Shaping a minibinder for an ArsR/SmtB regulator

A lone cysteine sits among leucine and valine side chains on one helix of the target, a metalloregulator ArsR/SmtB family transcription factor from Klebsiella pneumoniae. The surrounding site is mostly helical and mixes nonpolar residues with arginines and glutamates.

Target sequence: MQERAGEAADLLRTLANRNRLMLVCTLVEGEFSVGALEERLGIHQPTLSQQLTVLREAGIVVTRRLSKQIFYRLAEARAAELVGAL

Starting binder, 92 residues: SGETIQEYIIRIIRQVRAREAEPESPSAPRVAERPTEEDEARRRARLFAIAAKLLIREGLMTRSEARELLEEQKEEDPEFPEFFESALRMID

Predicted structure:
Amino acid sequence: MQERAGEAADLLRTLANRNRLMLVCTLVEGEFSVGALEERLGIHQPTLSQQLTVLREAGIVVTRRLSKQIFYRLAEARAAELVGAL
Amino acid sequence: SGETIQEYIIRIIRQVRAREAEPESPSAPRVAERPTEEDEARRRARLFAIAAKLLIREGLMTRSEARELLEEQKEEDPEFPEFFESALRMID
């Protein structure tokens, strides 16, 4: 789409940060709570929350609430098809 | 059907990560080492070069935009300019 000029560059620029790239690379493995990300990566508050917010606002990650915890995962096309049901 | 730009870039990251996860030879150090600043800069430069090339090929990014991004990264990471200089040659 022509009105999307520069969007890809902005997304790559969003990923051009050590902490944000580490977060994305970790989320490739699956869904993680904020606490699990902090423990696994050693990125402490408030930095961790700030970086996750940047990724979410850029549309790179999405959240899911479960009880009082928030989980993060990569924003992917969820073709969660019935592959096993066939 | 419509894959977003975010989803496409995430797919590129998955592909690059899969190639990086290939095991080293048995002569590699036995102890797992955490990523160094050098390792992370190399990864950033390589990922962005690959992603930029694919985006340019698809018409989603111009060479000027890609060059500007890599030059910015080189300036922000002055300790390892050679990785970003190699990346710049890759999109040339």
């Amino acid at each position: 789409m022509q009105e999307r000029a520069g969007e890809a560059a902005d997304l790559l620029r969003t990923l051009a940060n050590r902490n944000r790239l580490m977060l994305v690379c970790t989320l490739v493995e699956g869904e993680f709570s904020v606490g699990a990300l902090e423990e696994r990566l050693g990125i402490h508050q408030p930095t961790l929350s700030q970086q996750l917010t940047v990724l979410r606002e850029a549309g790179i990650v999405v959240t899911r609430r479960l009880s009082k915890q928030i989980f993060y995962r990569l924003a992917e096309a969820r073709a969660a098809e019935l592959v096993g049901a066939l | 059907s419509g894959e977003t730009i975010q989803e496409y870039i995430i797919r590129i990251i998955r592909q690059v990560r899969a190639r990086e996860a290939e095991p080293e030879s048995p002569s590699a150090p036995r102890v797992a080492e955490r990523p160094t600043e050098e390792d992370e800069a190399r990864r950033r430069a390589r990922l962005f070069a690959i992603a930029a090339k694919l985006l340019i090929r698809e018409g989603l990014m111009t060479r000027s935009e890609a060059r500007e991004l890599l030059e910015e990264q080189k300036e922000e990471d002055p300790e390892f300019p050679e990785f970003f200089e190699s990346a710049l040659r890759m999109i040339d």

All structures and binding effects here are model predictions, so experiments could tell a different story. Each candidate is made from the template, the best design so far, and compared with it. Replacements are always in the binder, and target residues are identified as such.

Q: What happens with Val31 to Pro, Arg43 to Phe and Ile50 to Val?

A: The candidate is expected to be a stronger binder and becomes the template. Arg43, in helix 2, has no lasting target contact, whereas Phe43 rests against target Leu21 and Cys25. An aromatic ring plausibly suits this nonpolar patch, although positions 31 and 50, both off the interface, may also contribute.

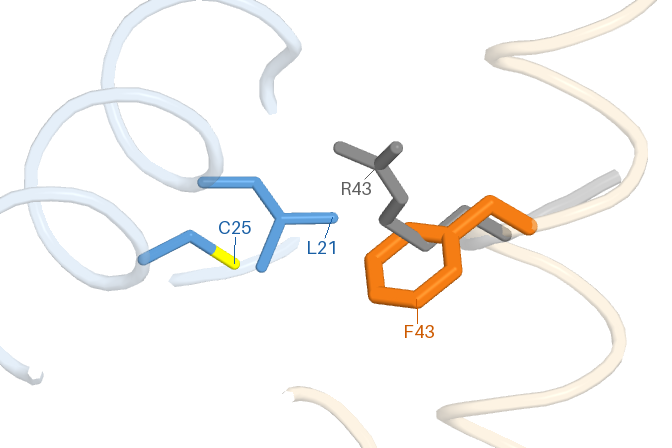
Arg43 to Phe beside target Leu21 and Cys25, with the old side chain gray, the new one orange and target residues blue. The close-ups each come from a single predicted structure, whose polar contacts are dashed; some don't hold up in repeat predictions, and the text doesn't count them.

Q: How does Glu37 to Pro fare?

A: It is predicted to be advantageous and is kept. Glu37, in helix 2, only grazes target Arg18, and proline makes no stable contact, while binder Glu65 gains one with target Ala9. Proline may help by stiffening the local backbone.

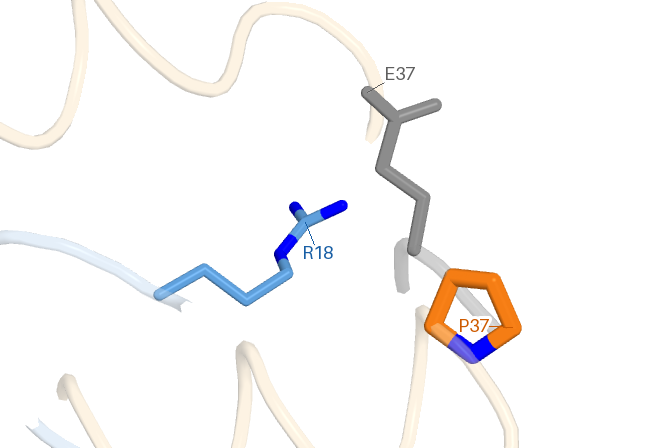
Glu37 to Pro near target Arg18.

Q: What about Ile5 to Val, Glu65 to Gly and Asp77 to Trp?

A: A much weaker binder is expected, so the template stands. Val5 keeps the same partners and Trp77 stays off the interface, but Gly65 gives up target Ala9. Glycine may also loosen helix 3, though its effect is not isolated.

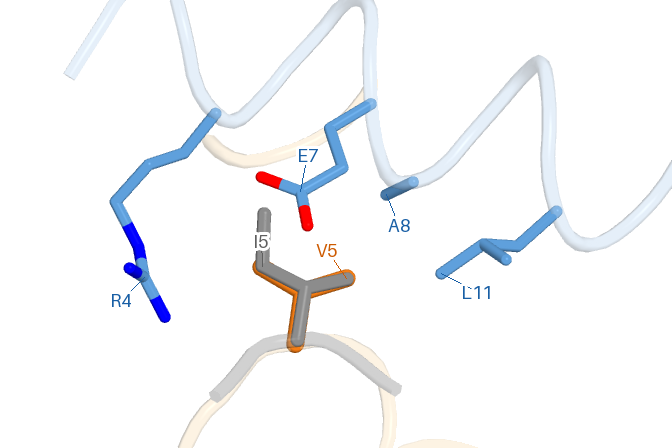
Ile5 to Val beside target Glu7, Ala8 and Leu11.

Q: What follows from Ile9 to Asn, Leu47 to Phe and Gln73 to Asn?

A: The set is predicted to be severely damaging. The original residues touch target Leu11 and Leu12, Leu21, and Ala16 respectively, but the candidate cannot be placed reliably. A polar asparagine facing two leucines is one possible cause.

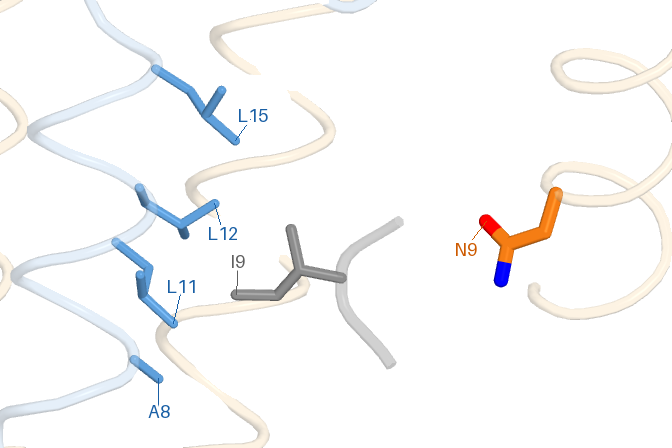
Ile9 to Asn, overlaid on the earlier pose, with target Leu11 and Leu12.

Q: What does Glu7 to Gln do?

A: It is predicted to be tolerated, with essentially no change, and is not adopted. In helix 1, Glu7 meets target Glu76 and Ala77 and hydrogen-bonds to the latter's backbone. Glutamine only brushes that loop, suggesting that neither the bond nor the charge is essential.

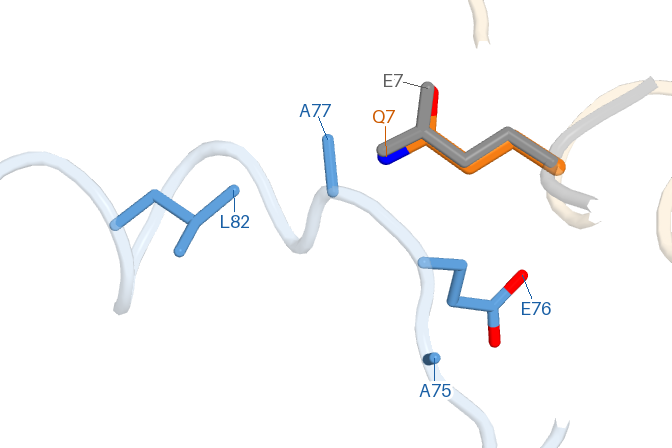
Glu7 to Gln beside target Ala75, Glu76 and Ala77.

Q: How do Ile5 to Leu and Ala52 to Ser fare?

A: Together they are predicted to be advantageous, and both enter the template. Like isoleucine, Leu5 in helix 1 lies against target Glu7, Ala8 and Leu11, while Ser52 in helix 2 adds a faint touch on target Leu12. Either could improve the fit.

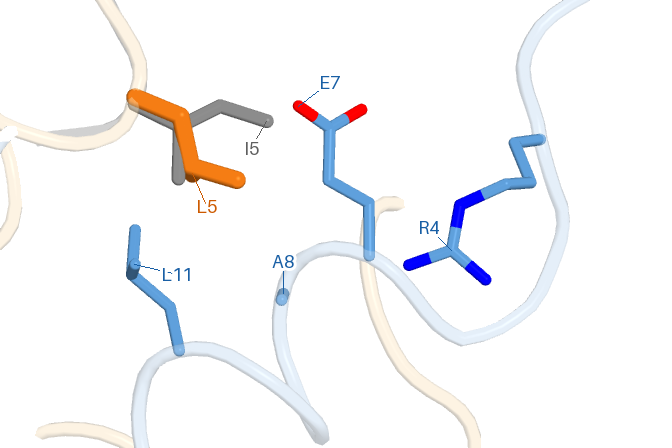
Ile5 to Leu beside target Glu7, Ala8 and Leu11.

Q: What happens with Arg14 to Met and Arg46 to Leu?

A: This candidate is expected to be a much weaker binder. Arg14, in helix 1, forms a salt bridge with target Glu76 and a hydrogen bond to the backbone of target Val28. Methionine touches target Cys25 and Val28 but supplies neither polar link, and the binder shifts. Position 46 stays off the interface.

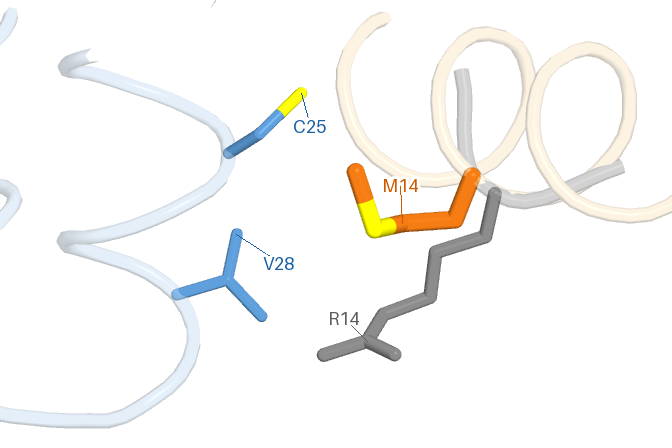
Arg14 to Met near target Cys25 and Val28, with the old binder overlaid on the new pose.

Q: What about Ile13 to Ala with Arg44 to Gln?

A: The pair is predicted to be very damaging. Ala13, in helix 1, loses isoleucine's contact with target Val24, and the binder moves. Gln44, in helix 2, trades a like-charge encounter with target Arg18 for a hydrogen bond, but that seemingly favorable exchange does not rescue the candidate.

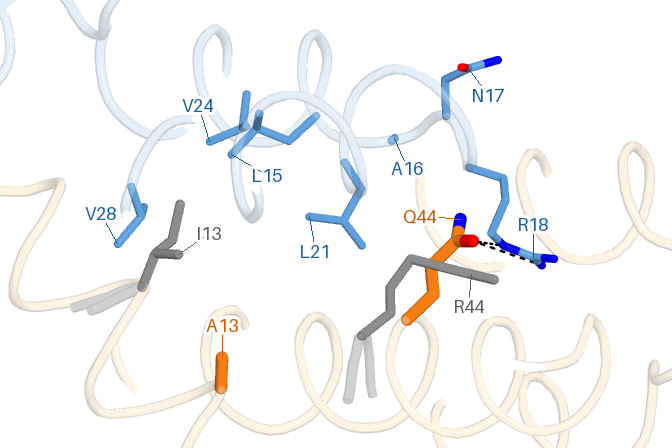
Arg44 to Gln and Ile13 to Ala with target Arg18, Leu21 and Val24.

Q: What does Arg14 to Met do alone?

A: A far weaker binder is expected. Methionine only skims target Cys25, and the links to target Val28 and Glu76 disappear. This replacement is enough for a large loss, probably because arginine's charged tip anchors helix 1.

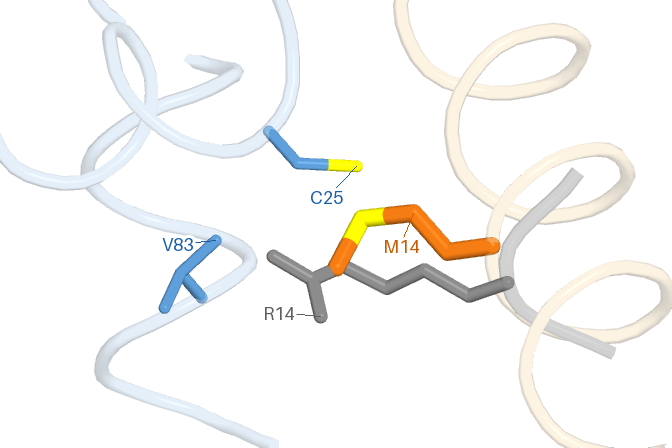
Arg14 to Met near target Cys25 and Val83, with the old binder overlaid on the new pose.

Q: And Ile13 to Ala alone?

A: It is predicted to be highly damaging. The binder shifts, Ala13 meets target Leu21 instead of Val24, and binder Gln6 loses target Ala58 and Gly59. Isoleucine's bulk appears to keep helix 1 seated.

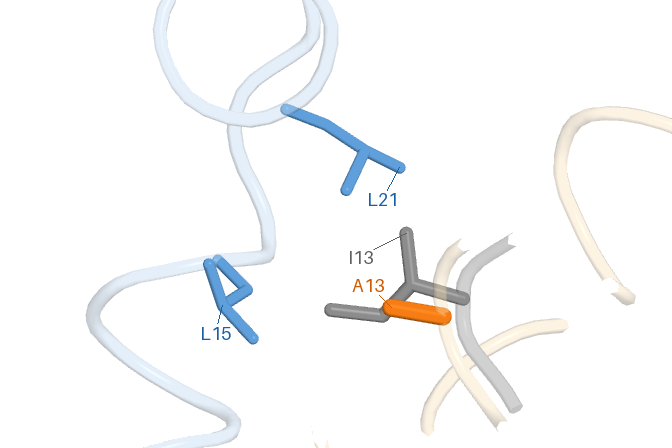
Ile13 to Ala near target Leu15 and Leu21, with the old binder overlaid on the new pose.

Q: What follows from Arg14 to Met, Arg44 to Gln and Ala51 to Gly?

A: The result is expected to be a much weaker binder, and its placement is uncertain. Losing Arg14 could account for this. Glycine also removes the methyl group that meets target Leu12 and may destabilize helix 2.

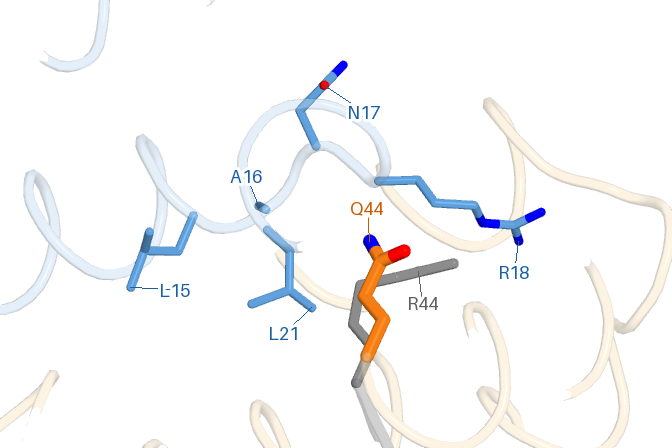
Arg44 to Gln with target Arg18 and Leu21.

Q: How do Ile13 to Ala, Arg44 to Gln and Ser86 to Ala fare?

A: They are predicted to be strongly damaging. Gln44 again hydrogen-bonds to target Arg18, but Ala13 loses target Val24 and the binder shifts. Position 86, in helix 4, is off the interface, leaving Ala13 the likeliest cause.

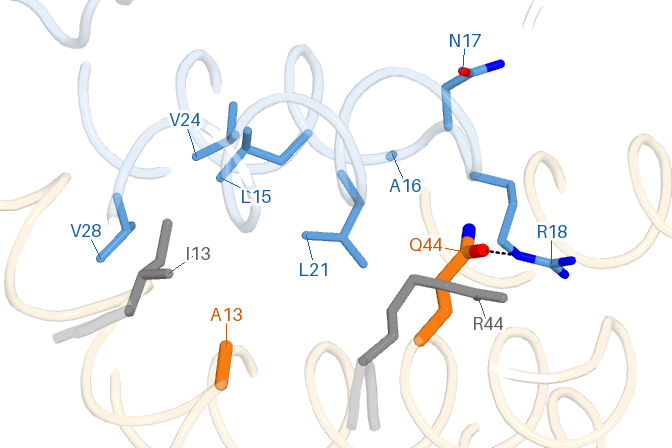
Arg44 to Gln and Ile13 to Ala beside target Arg18, Leu21 and Val24.

Q: What happens with Ile10 to Thr, Glu65 to Ala and Glu72 to Leu?

A: Much weaker binding is expected. Ile10 lies against target Leu74, Ala75 and Glu76, whereas the smaller, more polar threonine meets target Val28 in an altered pose. Helix 3 also loses Glu65's contact with target Ala9 and Glu72's salt bridge to target Arg13. Any of these losses could matter.

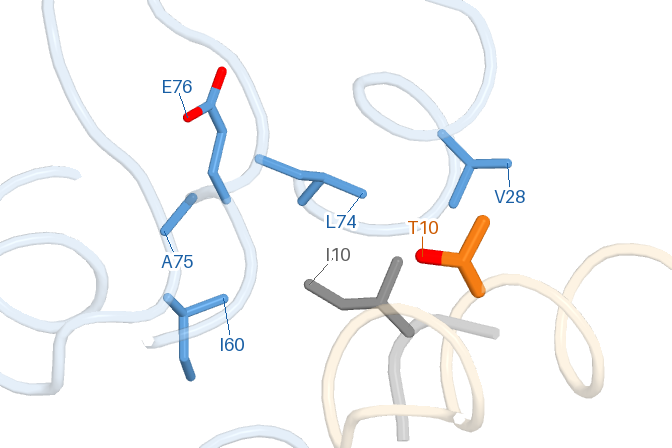
Ile10 to Thr with target Val28, Leu74, Ala75 and Glu76.

Q: What about Ile13 to Tyr, Arg14 to Trp and Arg44 to Trp?

A: The combination is predicted to be severely damaging, and no dependable pose emerges. Three large aromatic side chains may crowd the interface, and tryptophan cannot reproduce Arg14's salt bridge to target Glu76.

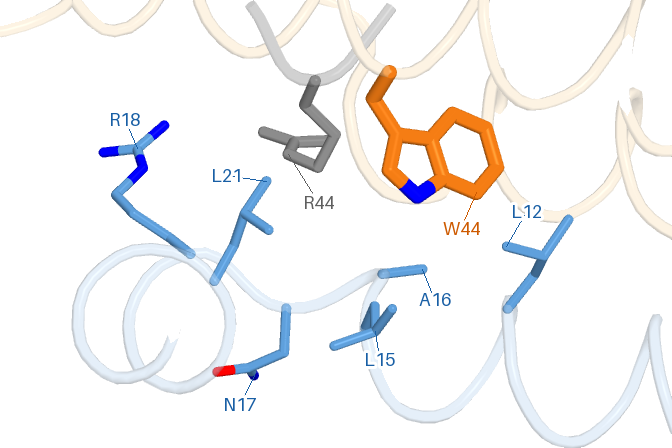
Arg44 to Trp, overlaid on the earlier pose, with target Ala16, Arg18 and Leu21.

Q: What does Glu7 to Asp do?

A: It is expected to give a far weaker binder. In the current template Glu7 only brushes target Ala75, Glu76 and Ala77, while the shorter aspartate touches that Ala77 and hydrogen-bonds to its backbone. These contacts do not explain the loss.

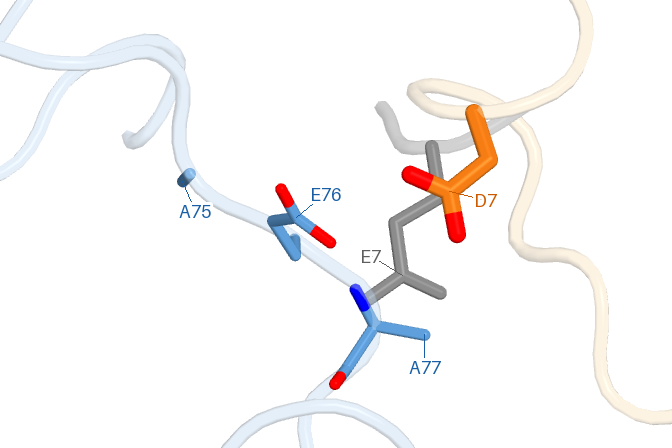
Glu7 to Asp beside target Ala75, Glu76 and Ala77.

Q: What follows from Arg17 to Val, Glu65 to Phe and Leu69 to Glu?

A: This set is predicted to be very damaging. Val17, in helix 1, meets target Leu21 but lacks arginine's salt bridge to target Glu29 and hydrogen bond to the backbone of target Cys25. The binder shifts. Phe65 spreads over target Ala5, Gly6 and Ala9, and Glu69 pairs with target Arg13 while leaving target Leu12, but the new contacts apparently cannot compensate.

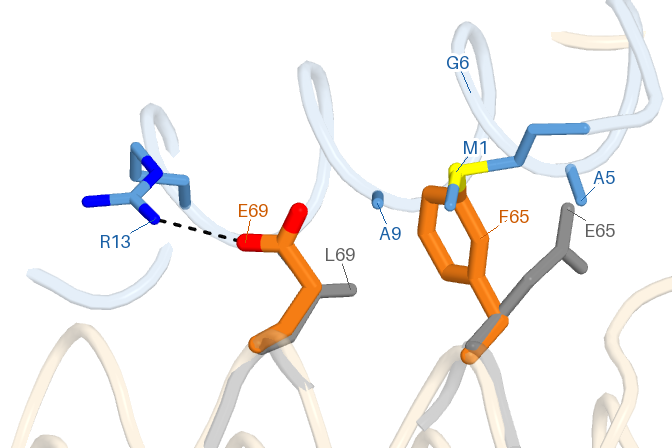
Glu65 to Phe and Leu69 to Glu near target Ala5, Gly6, Ala9 and Arg13, with the old binder overlaid on the new pose.

Q: How do Leu5 to Ser, Arg17 to Tyr and Glu65 to Thr fare?

A: A much weaker binder is expected. Ser5 hydrogen-bonds to target Glu7 but loses target Leu11, Tyr17 exchanges the salt bridge with target Glu29 for a hydrogen bond, and Thr65 leaves target Ala9. The new bonds seem a poor trade for nonpolar contact and charge pairing.

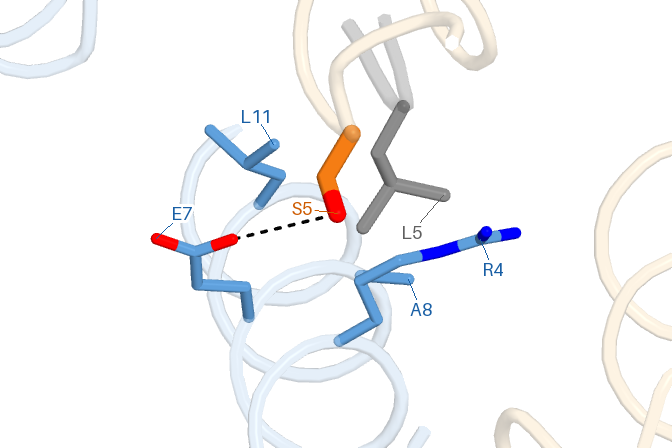
Leu5 to Ser beside target Glu7, Ala8 and Leu11.

Q: What happens with Ile9 to Val, Ala32 to Gly and Phe48 to Leu?

A: The replacements are predicted to be advantageous and are kept. Val9 retains target Leu11 but not Leu12, Leu48 retains target Ala16 but not Leu12 or Leu15, and loop residue 32 stays off the interface. Binder Ile13 now reaches target Leu15, and binder Gln73 hydrogen-bonds to the backbone of target Ala16. Smaller side chains may let their neighbors settle closer.

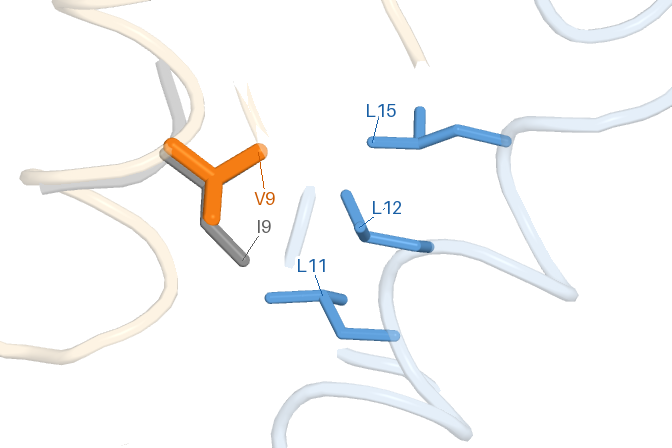
Ile9 to Val beside target Leu11, Leu12 and Leu15.

That candidate is the best overall, expected to be a much stronger binder than the start, with a confidently predicted interface. It carries the new residues Leu5, Val9, Pro31, Gly32, Pro37, Phe43, Leu48, Val50 and Ser52.

Final sequence: SGETLQEYVIRIIRQVRAREAEPESPSAPRPGERPTPEDEARFRARLLAVASKLLIREGLMTRSEARELLEEQKEEDPEFPEFFESALRMID

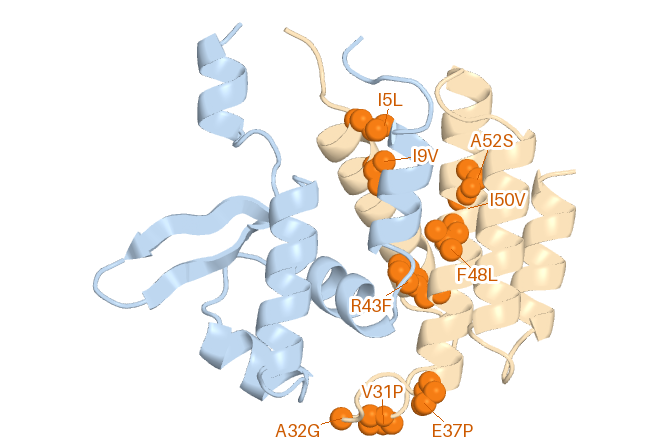
The final complex, with the target pale blue, the binder pale orange and side chains that differ from the start as orange spheres.

The predictions most clearly favor two residues on binder helix 1: Ile13 against target Leu15 and Val24, and Arg14 linking target Val28 and Glu76. Evidence from grouped replacements also favors aliphatic side chains at binder positions 5 and 9 against target Leu11, Ile10 against target Leu74, Phe43 over target Leu21 and Cys25, and Leu48 beside target Ala16. Around that core, the favored design keeps salt bridges from binder Arg17, Glu40 and Glu72 to target Glu29, Arg18 and Arg13 respectively.

The predictions argue against alanine at binder position 13, methionine at 14 and aspartate at 7, where glutamate or glutamine serves. Less directly, they discourage polar residues at 5, 9 and 10, and losing the hydrogen bond from binder Gln6 to the backbone of target Ala58, which vanishes in many of the poorer candidates.